The binder covered a patch of β-strands and adjoining loops on the bacterial 3-hydroxyacyl-[acyl-carrier-protein] dehydratase FabZ, where aromatic and aliphatic side chains lay among charged ones. Nothing here was measured experimentally: both the structures and the binding effects were computational predictions.

Target sequence: MSKVMLDSTAIQKIIPHRYPMLLIDRVEELVPGEMAVAKRNVTINEAVFNGHFPNNPVLPGALIVESLAQTGAVALLSQEDFKGKTAYFGGIESAEFRKVVRPGDTMRLEVHLEKVRGHIGLGKGVATVDGKRACTAELTFFID

Starting minibinder, 86 residues: SAAQARLNELKAKISAGDFKSLYDLSELVSRLHAAYANTGDQRILADLRAAFREMAPVLKKQAKKNPNNEDVQFYYSLFKRMAKKY

Predicted starting complex, target first:
Amino acid sequence: MSKVMLDSTAIQKIIPHRYPMLLIDRVEELVPGEMAVAKRNVTINEAVFNGHFPNNPVLPGALIVESLAQTGAVALLSQEDFKGKTAYFGGIESAEFRKVVRPGDTMRLEVHLEKVRGHIGLGKGVATVDGKRACTAELTFFID
Amino acid sequence: SAAQARLNELKAKISAGDFKSLYDLSELVSRLHAAYANTGDQRILADLRAAFREMAPVLKKQAKKNPNNEDVQFYYSLFKRMAKKY
Repeated sequence: MSKVMLDSTAIQKIIPHRYPMLLIDRVEELVPGEMAVAKRNVTINEAVFNGHFPNNPVLPGALIVESLAQTGAVALLSQEDFKGKTAYFGGIESAEFRKVVRPGDTMRLEVHLEKVRGHIGLGKGVATVDGKRACTAELTFFID
Repeated sequence: SAAQARLNELKAKISAGDFKSLYDLSELVSRLHAAYANTGDQRILADLRAAFREMAPVLKKQAKKNPNNEDVQFYYSLFKRMAKKY
């Protein structure tokens, strides 16, 4: 069922993110320029839980959006024309948060590039945990 | 500036209906965005702001003339938003 298209080493050949800001563990589905599905295991060992929040660890919504952005960047930068380029955040057009994500959860991060026009991409992302939506976001990327 | 000269060239082409120039416009704004993100140079920000603000009305006119052109609609929507942001 679970299919590994890219492991963590392969992801690092596509996007520049490294510890502690590489926030996707593997890519399970990839159609360059169109979509990617990534996974991220959320663990108690992440330093953010010391501050967010004491005695109530909750993954910050901003890091869910960043995980979606990195998933979208994989889809964008896996295209041959964009090999070696960087995807910069152009904007978070919308973000909605529903189910709270906690240590022990695995996020499924699905991003579709709704429009890629020249050096600009617009993506829609959904993060789910146990089949329930945790976050939806619309993201704009500038590629250079 | 060289960026302003390039923008003026692209404005003329897009005003004339040369929508292949939208690719070049995307390259210009993406390059300016990246340069500003990496340097914080206020002169680069001014060029980026000008690109969004000066091209938005051109794209508005072309979006009205070409309601079924998905590229033109995309760039108008984007530049309209970015002109407010910058």

Residues numbered 88 and above are the target's, and lower numbers are the binder's unless stated otherwise. At the start, binder helix 2 ran from the target's Gly118 and His119 loop across Phe142 to Tyr88. Helix 4 lay over Ile120, with salt bridges to Arg117 and Glu93. Each step was made on the best design so far, called the baseline, and compared with it.

Step 1 combined N38I/F52N/F74H, and the modeled complex suggested far looser binding. Asn38 on helix 2 had hydrogen-bonded to target Tyr88, Phe52 on helix 3 had grazed Phe142, and Phe74 on helix 4 had rested against Lys115, Arg117 and Ile120. An isoleucine side chain cannot form that hydrogen bond, and both phenylalanines gave way to more polar residues. The variant could not be placed reliably, so its contacts were unknown.

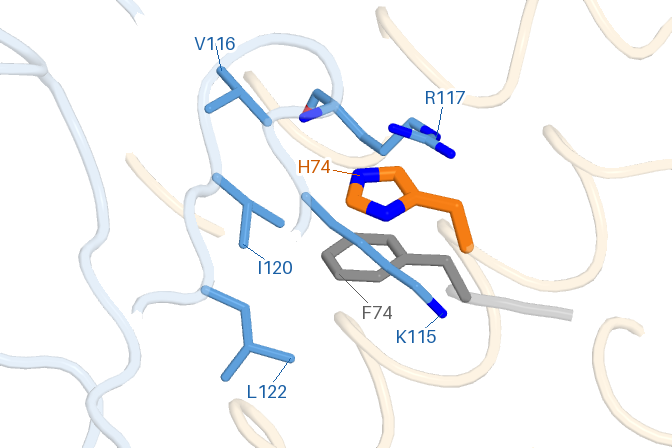
F74H overlaid on the earlier pose, with the old side chain gray, the new one orange, and target Lys115, Arg117 and Ile120 blue. The close-ups each come from a single predicted structure, whose polar contacts are dashed; the discussion ignores those that don't recur across predictions.

In step 2, the E27N/A37E/E70K variant was predicted to be a weaker binder than the baseline. On helix 2, Glu27 had leaned on target His119 and Ala37 on Tyr88, while Glu70 on helix 4 had paired with Arg117. No dependable pose emerged. Lysine may have repelled the arginine, or glutamate may have suited the tyrosine ring poorly.

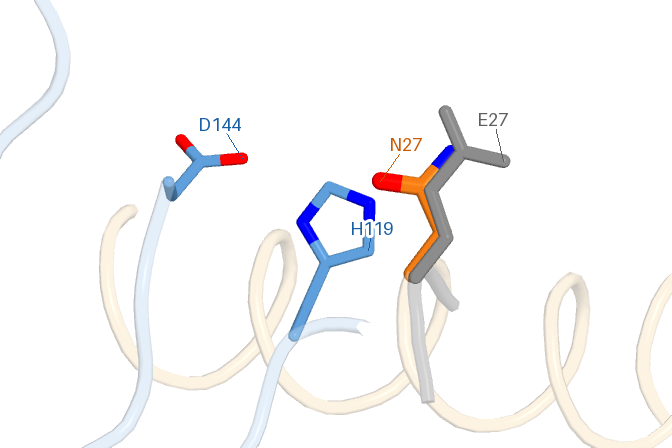
Binder E27N with target His119 and Asp144.

When Y23L/S26N/F74Y was applied in step 3, binding was expected to weaken sharply. Tyr23 and Ser26 on helix 2 had held the target loop, hydrogen-bonding to His119 and its backbone respectively. Leucine lacks the hydroxyl, asparagine outgrows serine, and tyrosine added a polar tip to the ring that had met Ile120. With the new pose uncertain, any of these could have mattered.

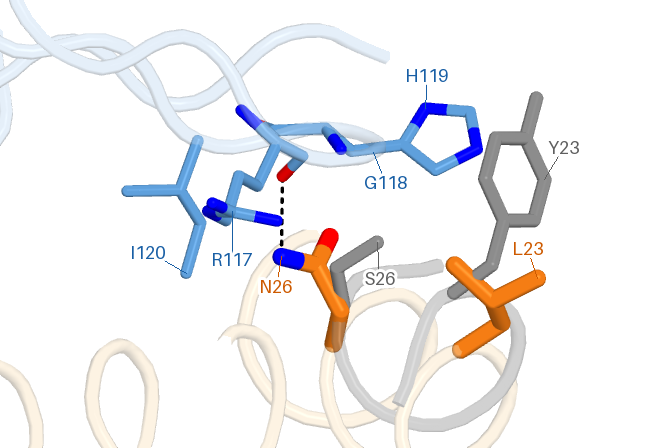
Binder S26N and Y23L with target Arg117, Gly118, His119 and Ile120.

Step 4 introduced S30A/H33F, and the model pointed to tighter binding. On helix 2, Ala30 gave up serine's hydrogen bond to the His119 backbone but stayed against Phe142. His33 had met only Phe142, whereas Phe33 also reached Tyr88, Phe89 and Gly90. Broader nonpolar coverage plausibly outweighed the lost bond, although neither substitution was tested alone. Both entered the baseline.

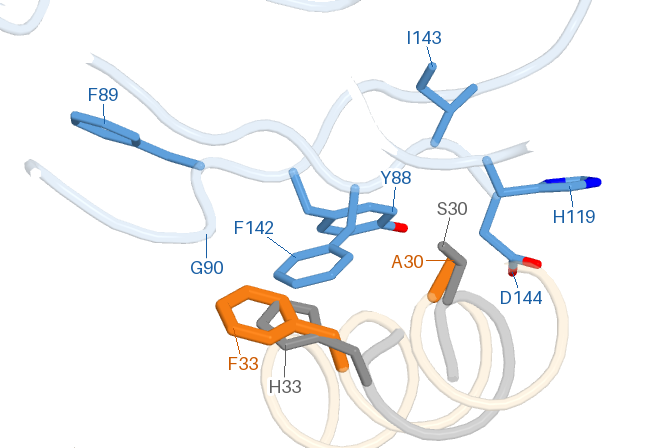
Binder H33F and S30A with target Tyr88, Phe89, Gly90, His119 and Phe142.

The A30L/F74Y variant of step 5 was computed to be a much weaker binder, and it had no trustworthy pose. Ala30 had sat directly against target Phe142, where leucine may not have fitted. Phe74, which by now also touched Leu122, may have had no room for a hydroxyl.

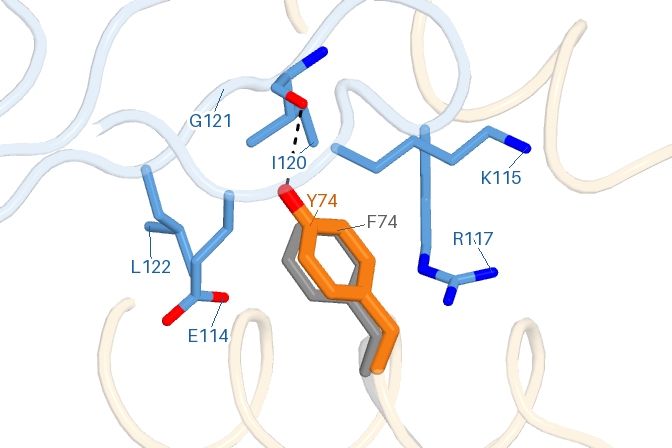
Binder F74Y with target Lys115, Arg117, Ile120 and Leu122.

With A30N/L78M in step 6, predicted binding fell steeply. A larger, polar amide replaced the methyl group facing target Phe142, and flexible methionine replaced the helix 4 leucine on Ile120. Crowding at position 30 was again plausible, but the complex was too uncertain to show it.

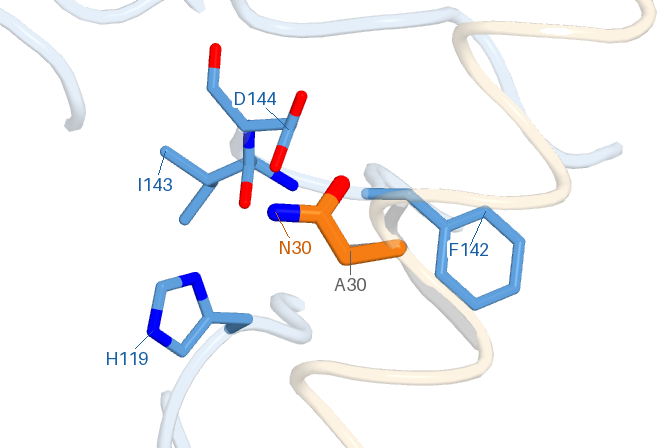
Binder A30N overlaid on the earlier pose, with target His119, Phe142, Ile143 and Asp144.

Step 7 tried R31P alone, and the modeled complex indicated looser binding. Arg31 had only brushed target Asp144. Proline made fuller contact there, and Tyr75 gained Ile120, but Glu27 lost His119 and Val29 lost Phe142. Proline lacks the backbone NH that a helix relies on, so it probably distorted helix 2.

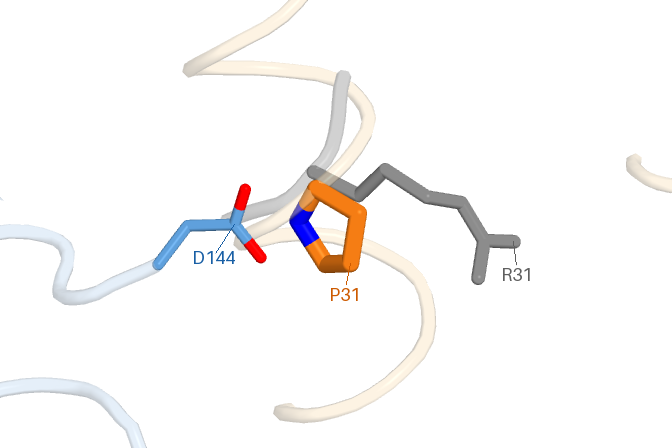
Binder R31P with target Asp144.

In step 8, the A30H/A34Y/D71Y variant was a far weaker binder by prediction. Ala30 had nestled against target Phe142 and Ala34 against Tyr88 and Asp144, while Asp71 on helix 4 had formed a salt bridge with Arg117. No reliable arrangement was found, perhaps because rings overfilled the alanine sites while the arginine lost a charged partner.

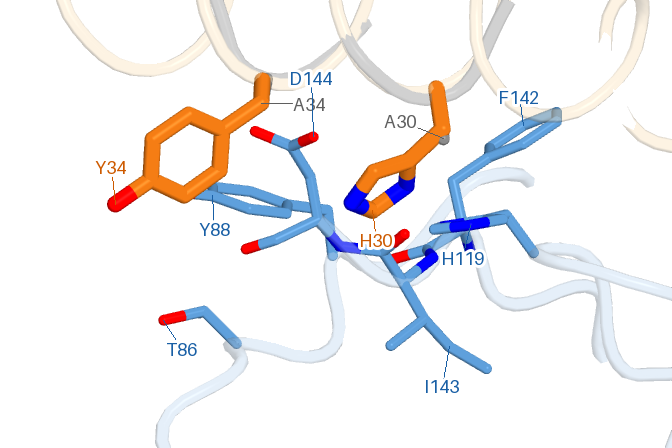
Binder A30H and A34Y overlaid on the earlier pose, with target Tyr88, His119, Phe142 and Asp144.

When L78F was made in step 9, the hold on the target was expected to strengthen. Leu78 had reached only Ile120, but Phe78 spanned Ile120, Leu122, Thr140 and Phe142. The broad ring apparently covered this largely nonpolar strand surface well enough to outweigh Met82 losing its contact with Phe142. L78F was carried forward.

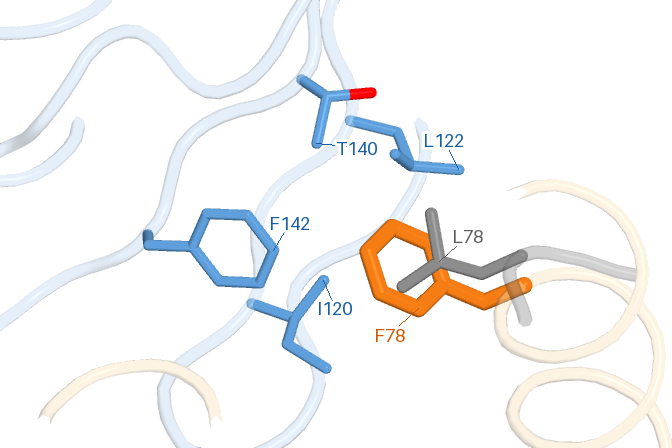
Binder L78F with target Ile120, Leu122, Thr140 and Phe142.

Step 10 was M82Q, which the model suggested left binding about the same. Met82 on helix 4 had been only skimming target Glu93 and Thr140, and glutamine just skimmed Glu93. The position seemed to contribute little at this stage, and the baseline kept methionine.

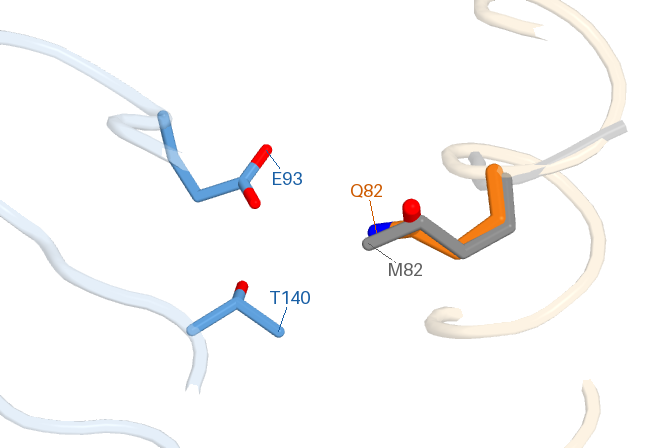
Binder M82Q with target Glu93 and Thr140.

The F78M variant in step 11 was predicted to bind far more weakly. Methionine kept target Ile120 but lost Leu122, Thr140 and Phe142, and the return of Met82 to Phe142 did not compensate. Since both leucine and methionine trailed phenylalanine, the site appeared to reward the ring's size and shape beyond simple hydrophobicity.

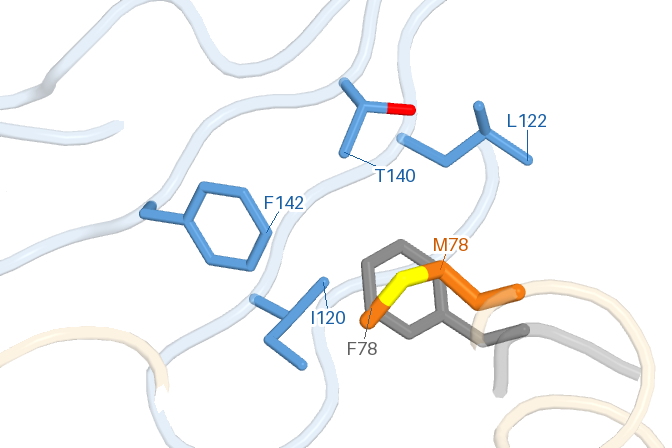
Binder F78M with target Ile120, Leu122, Thr140 and Phe142.

With E27K in step 12, binding was expected to persist essentially unchanged. Lysine lay against target His119 as glutamate had, which suggested that this contact depended more on the side chain's hydrocarbon stem than on its charge. The substitution was not kept.

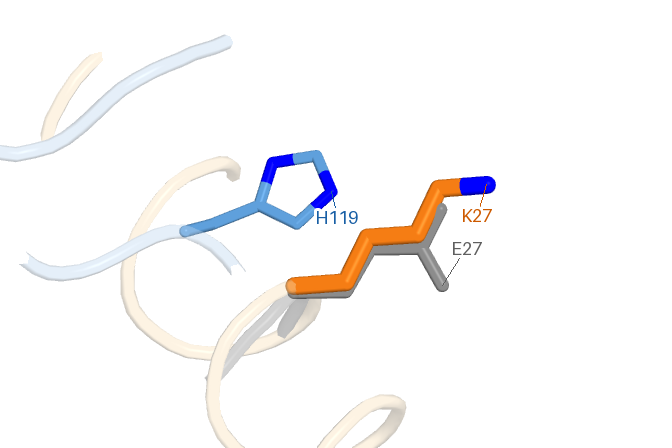
Binder E27K with target His119.

Step 13 brought in N38Y/D71V/K85N, and modeled binding loosened greatly. Tyr38 did not maintain the hydrogen bond to target Tyr88, Val71 hardly reached Arg117, and Asn85 lost the salt bridge that Lys85 on helix 4 had been making with Glu93. Met82 regained Phe142, but the polar links probably counted for more. Their individual shares could not be separated.

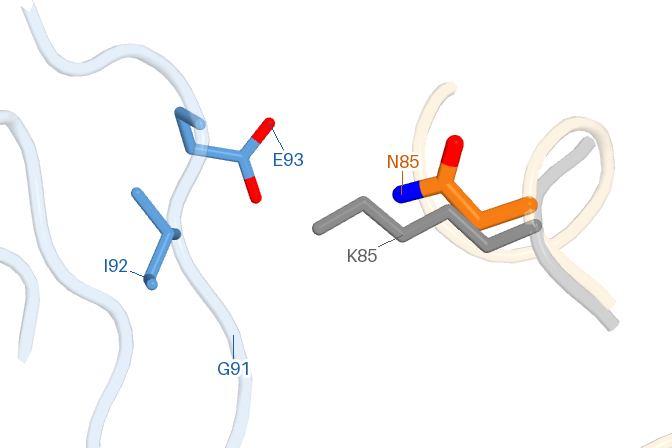
Binder K85N with target Gly91, Ile92 and Glu93.

In step 14, the A30G/F79L variant was computed to be much weaker than the baseline. Ala30 had fitted against target His119 and Phe142, whereas glycine only grazed Phe142, Ile143 and Asp144. On helix 4, Leu79 lost phenylalanine's light touch on Ile120, and neighboring Phe78 came away from Leu122 and Thr140. Glycine's flexibility or reduced support from position 79 may have unsettled the packing.

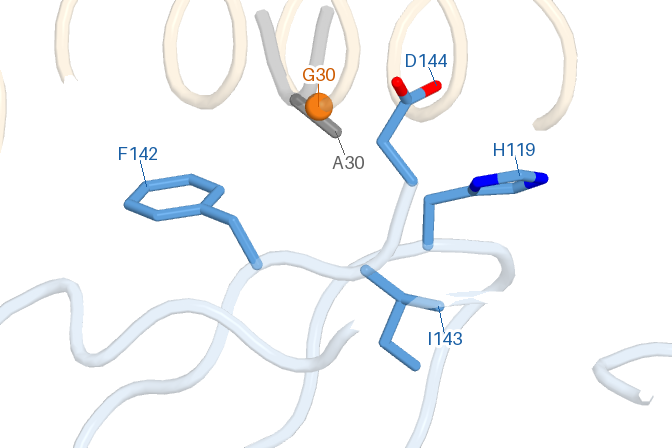
Binder A30G with target His119, Phe142, Ile143 and Asp144.

When R31H/K85L was applied in step 15, binding was predicted to weaken. Position 31 remained marginal at target Asp144, while Leu85 gave up the salt bridge to Glu93. Phe74 and Phe78 both left Leu122, although Phe74 gained Gly121, Tyr75 gained Ile120 and Met82 gained Phe142. The missing charge pair was a plausible cause, but so was the shifted packing.

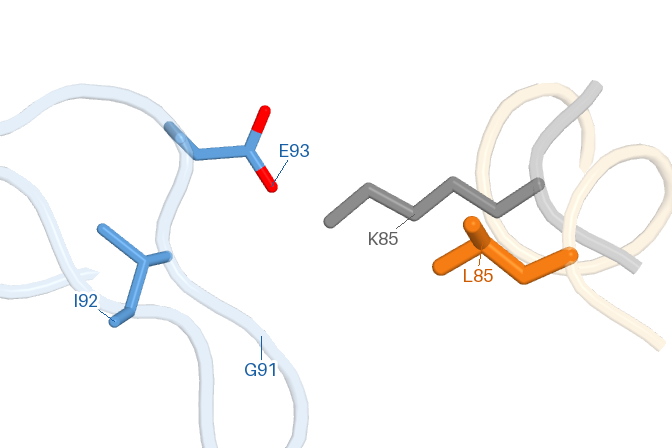
Binder K85L with target Gly91, Ile92 and Glu93.

Step 16 combined E70D/R81E/M82Q on helix 4, and the modeled complex suggested tighter binding. Position 70 only brushed target Arg117 both before and after. Glu81 lost arginine's packing and salt bridge with Glu93, and Gln82 lightly touched Glu93 and Phe142 where methionine had skimmed Glu93 and Thr140. These contacts did not explain the gain, and M82Q alone had made little difference. All three substitutions were kept.

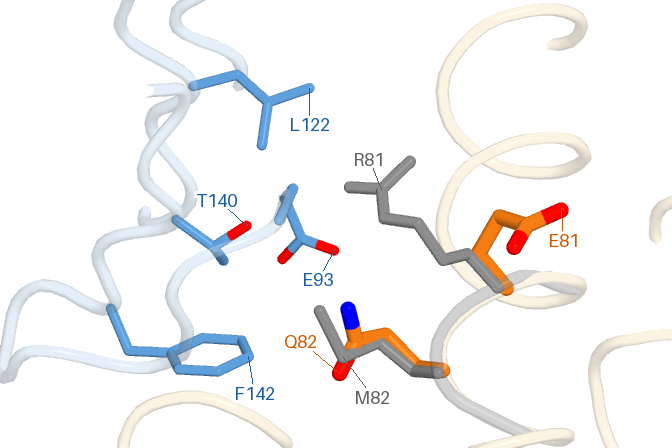
Binder R81E and M82Q with target Glu93, Leu122, Thr140 and Phe142.

The best design overall carried S30A/H33F/E70D/L78F/R81E/M82Q. It was predicted to bind far better than the starting design, with a confidently modeled interface.

Final sequence: SAAQARLNELKAKISAGDFKSLYDLSELVARLFAAYANTGDQRILADLRAAFREMAPVLKKQAKKNPNNDDVQFYYSFFKEQAKKY

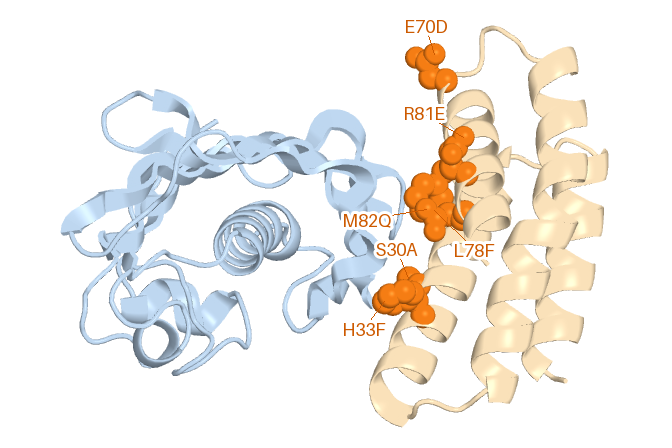
The final complex, with the target pale blue, the binder pale orange and the side chains that differ from the start as orange spheres.

For this face of FabZ, the predictions favored aromatic coverage of the strands: binder Phe33 over target Tyr88 to Gly90 and Phe142, Phe74 over Lys115, Arg117, Ile120 and Leu122, and Phe78 across Ile120, Leu122, Thr140 and Phe142. The evidence was cleanest for Phe78, which was tested alone. Alanine was favored at position 30, and the best design also kept it at 34 and 37.

Around that core, the favored designs retained hydrogen bonds from binder Tyr23 and Ser26 to target His119, from Asn38 to Tyr88 and from Tyr75 to the Arg117 backbone, plus salt bridges from Asp71 to Arg117 and from Lys85 to Glu93. Position 27 tolerated lysine and 82 glutamine, and the Arg81 salt bridge was dispensable in the combination tried. The predictions argued against proline at 31 and aliphatic residues at 78. Less directly, because those substitutions came in groups, they also argued against bulk or glycine at 30, more polar rings at 74, and removing the retained polar links.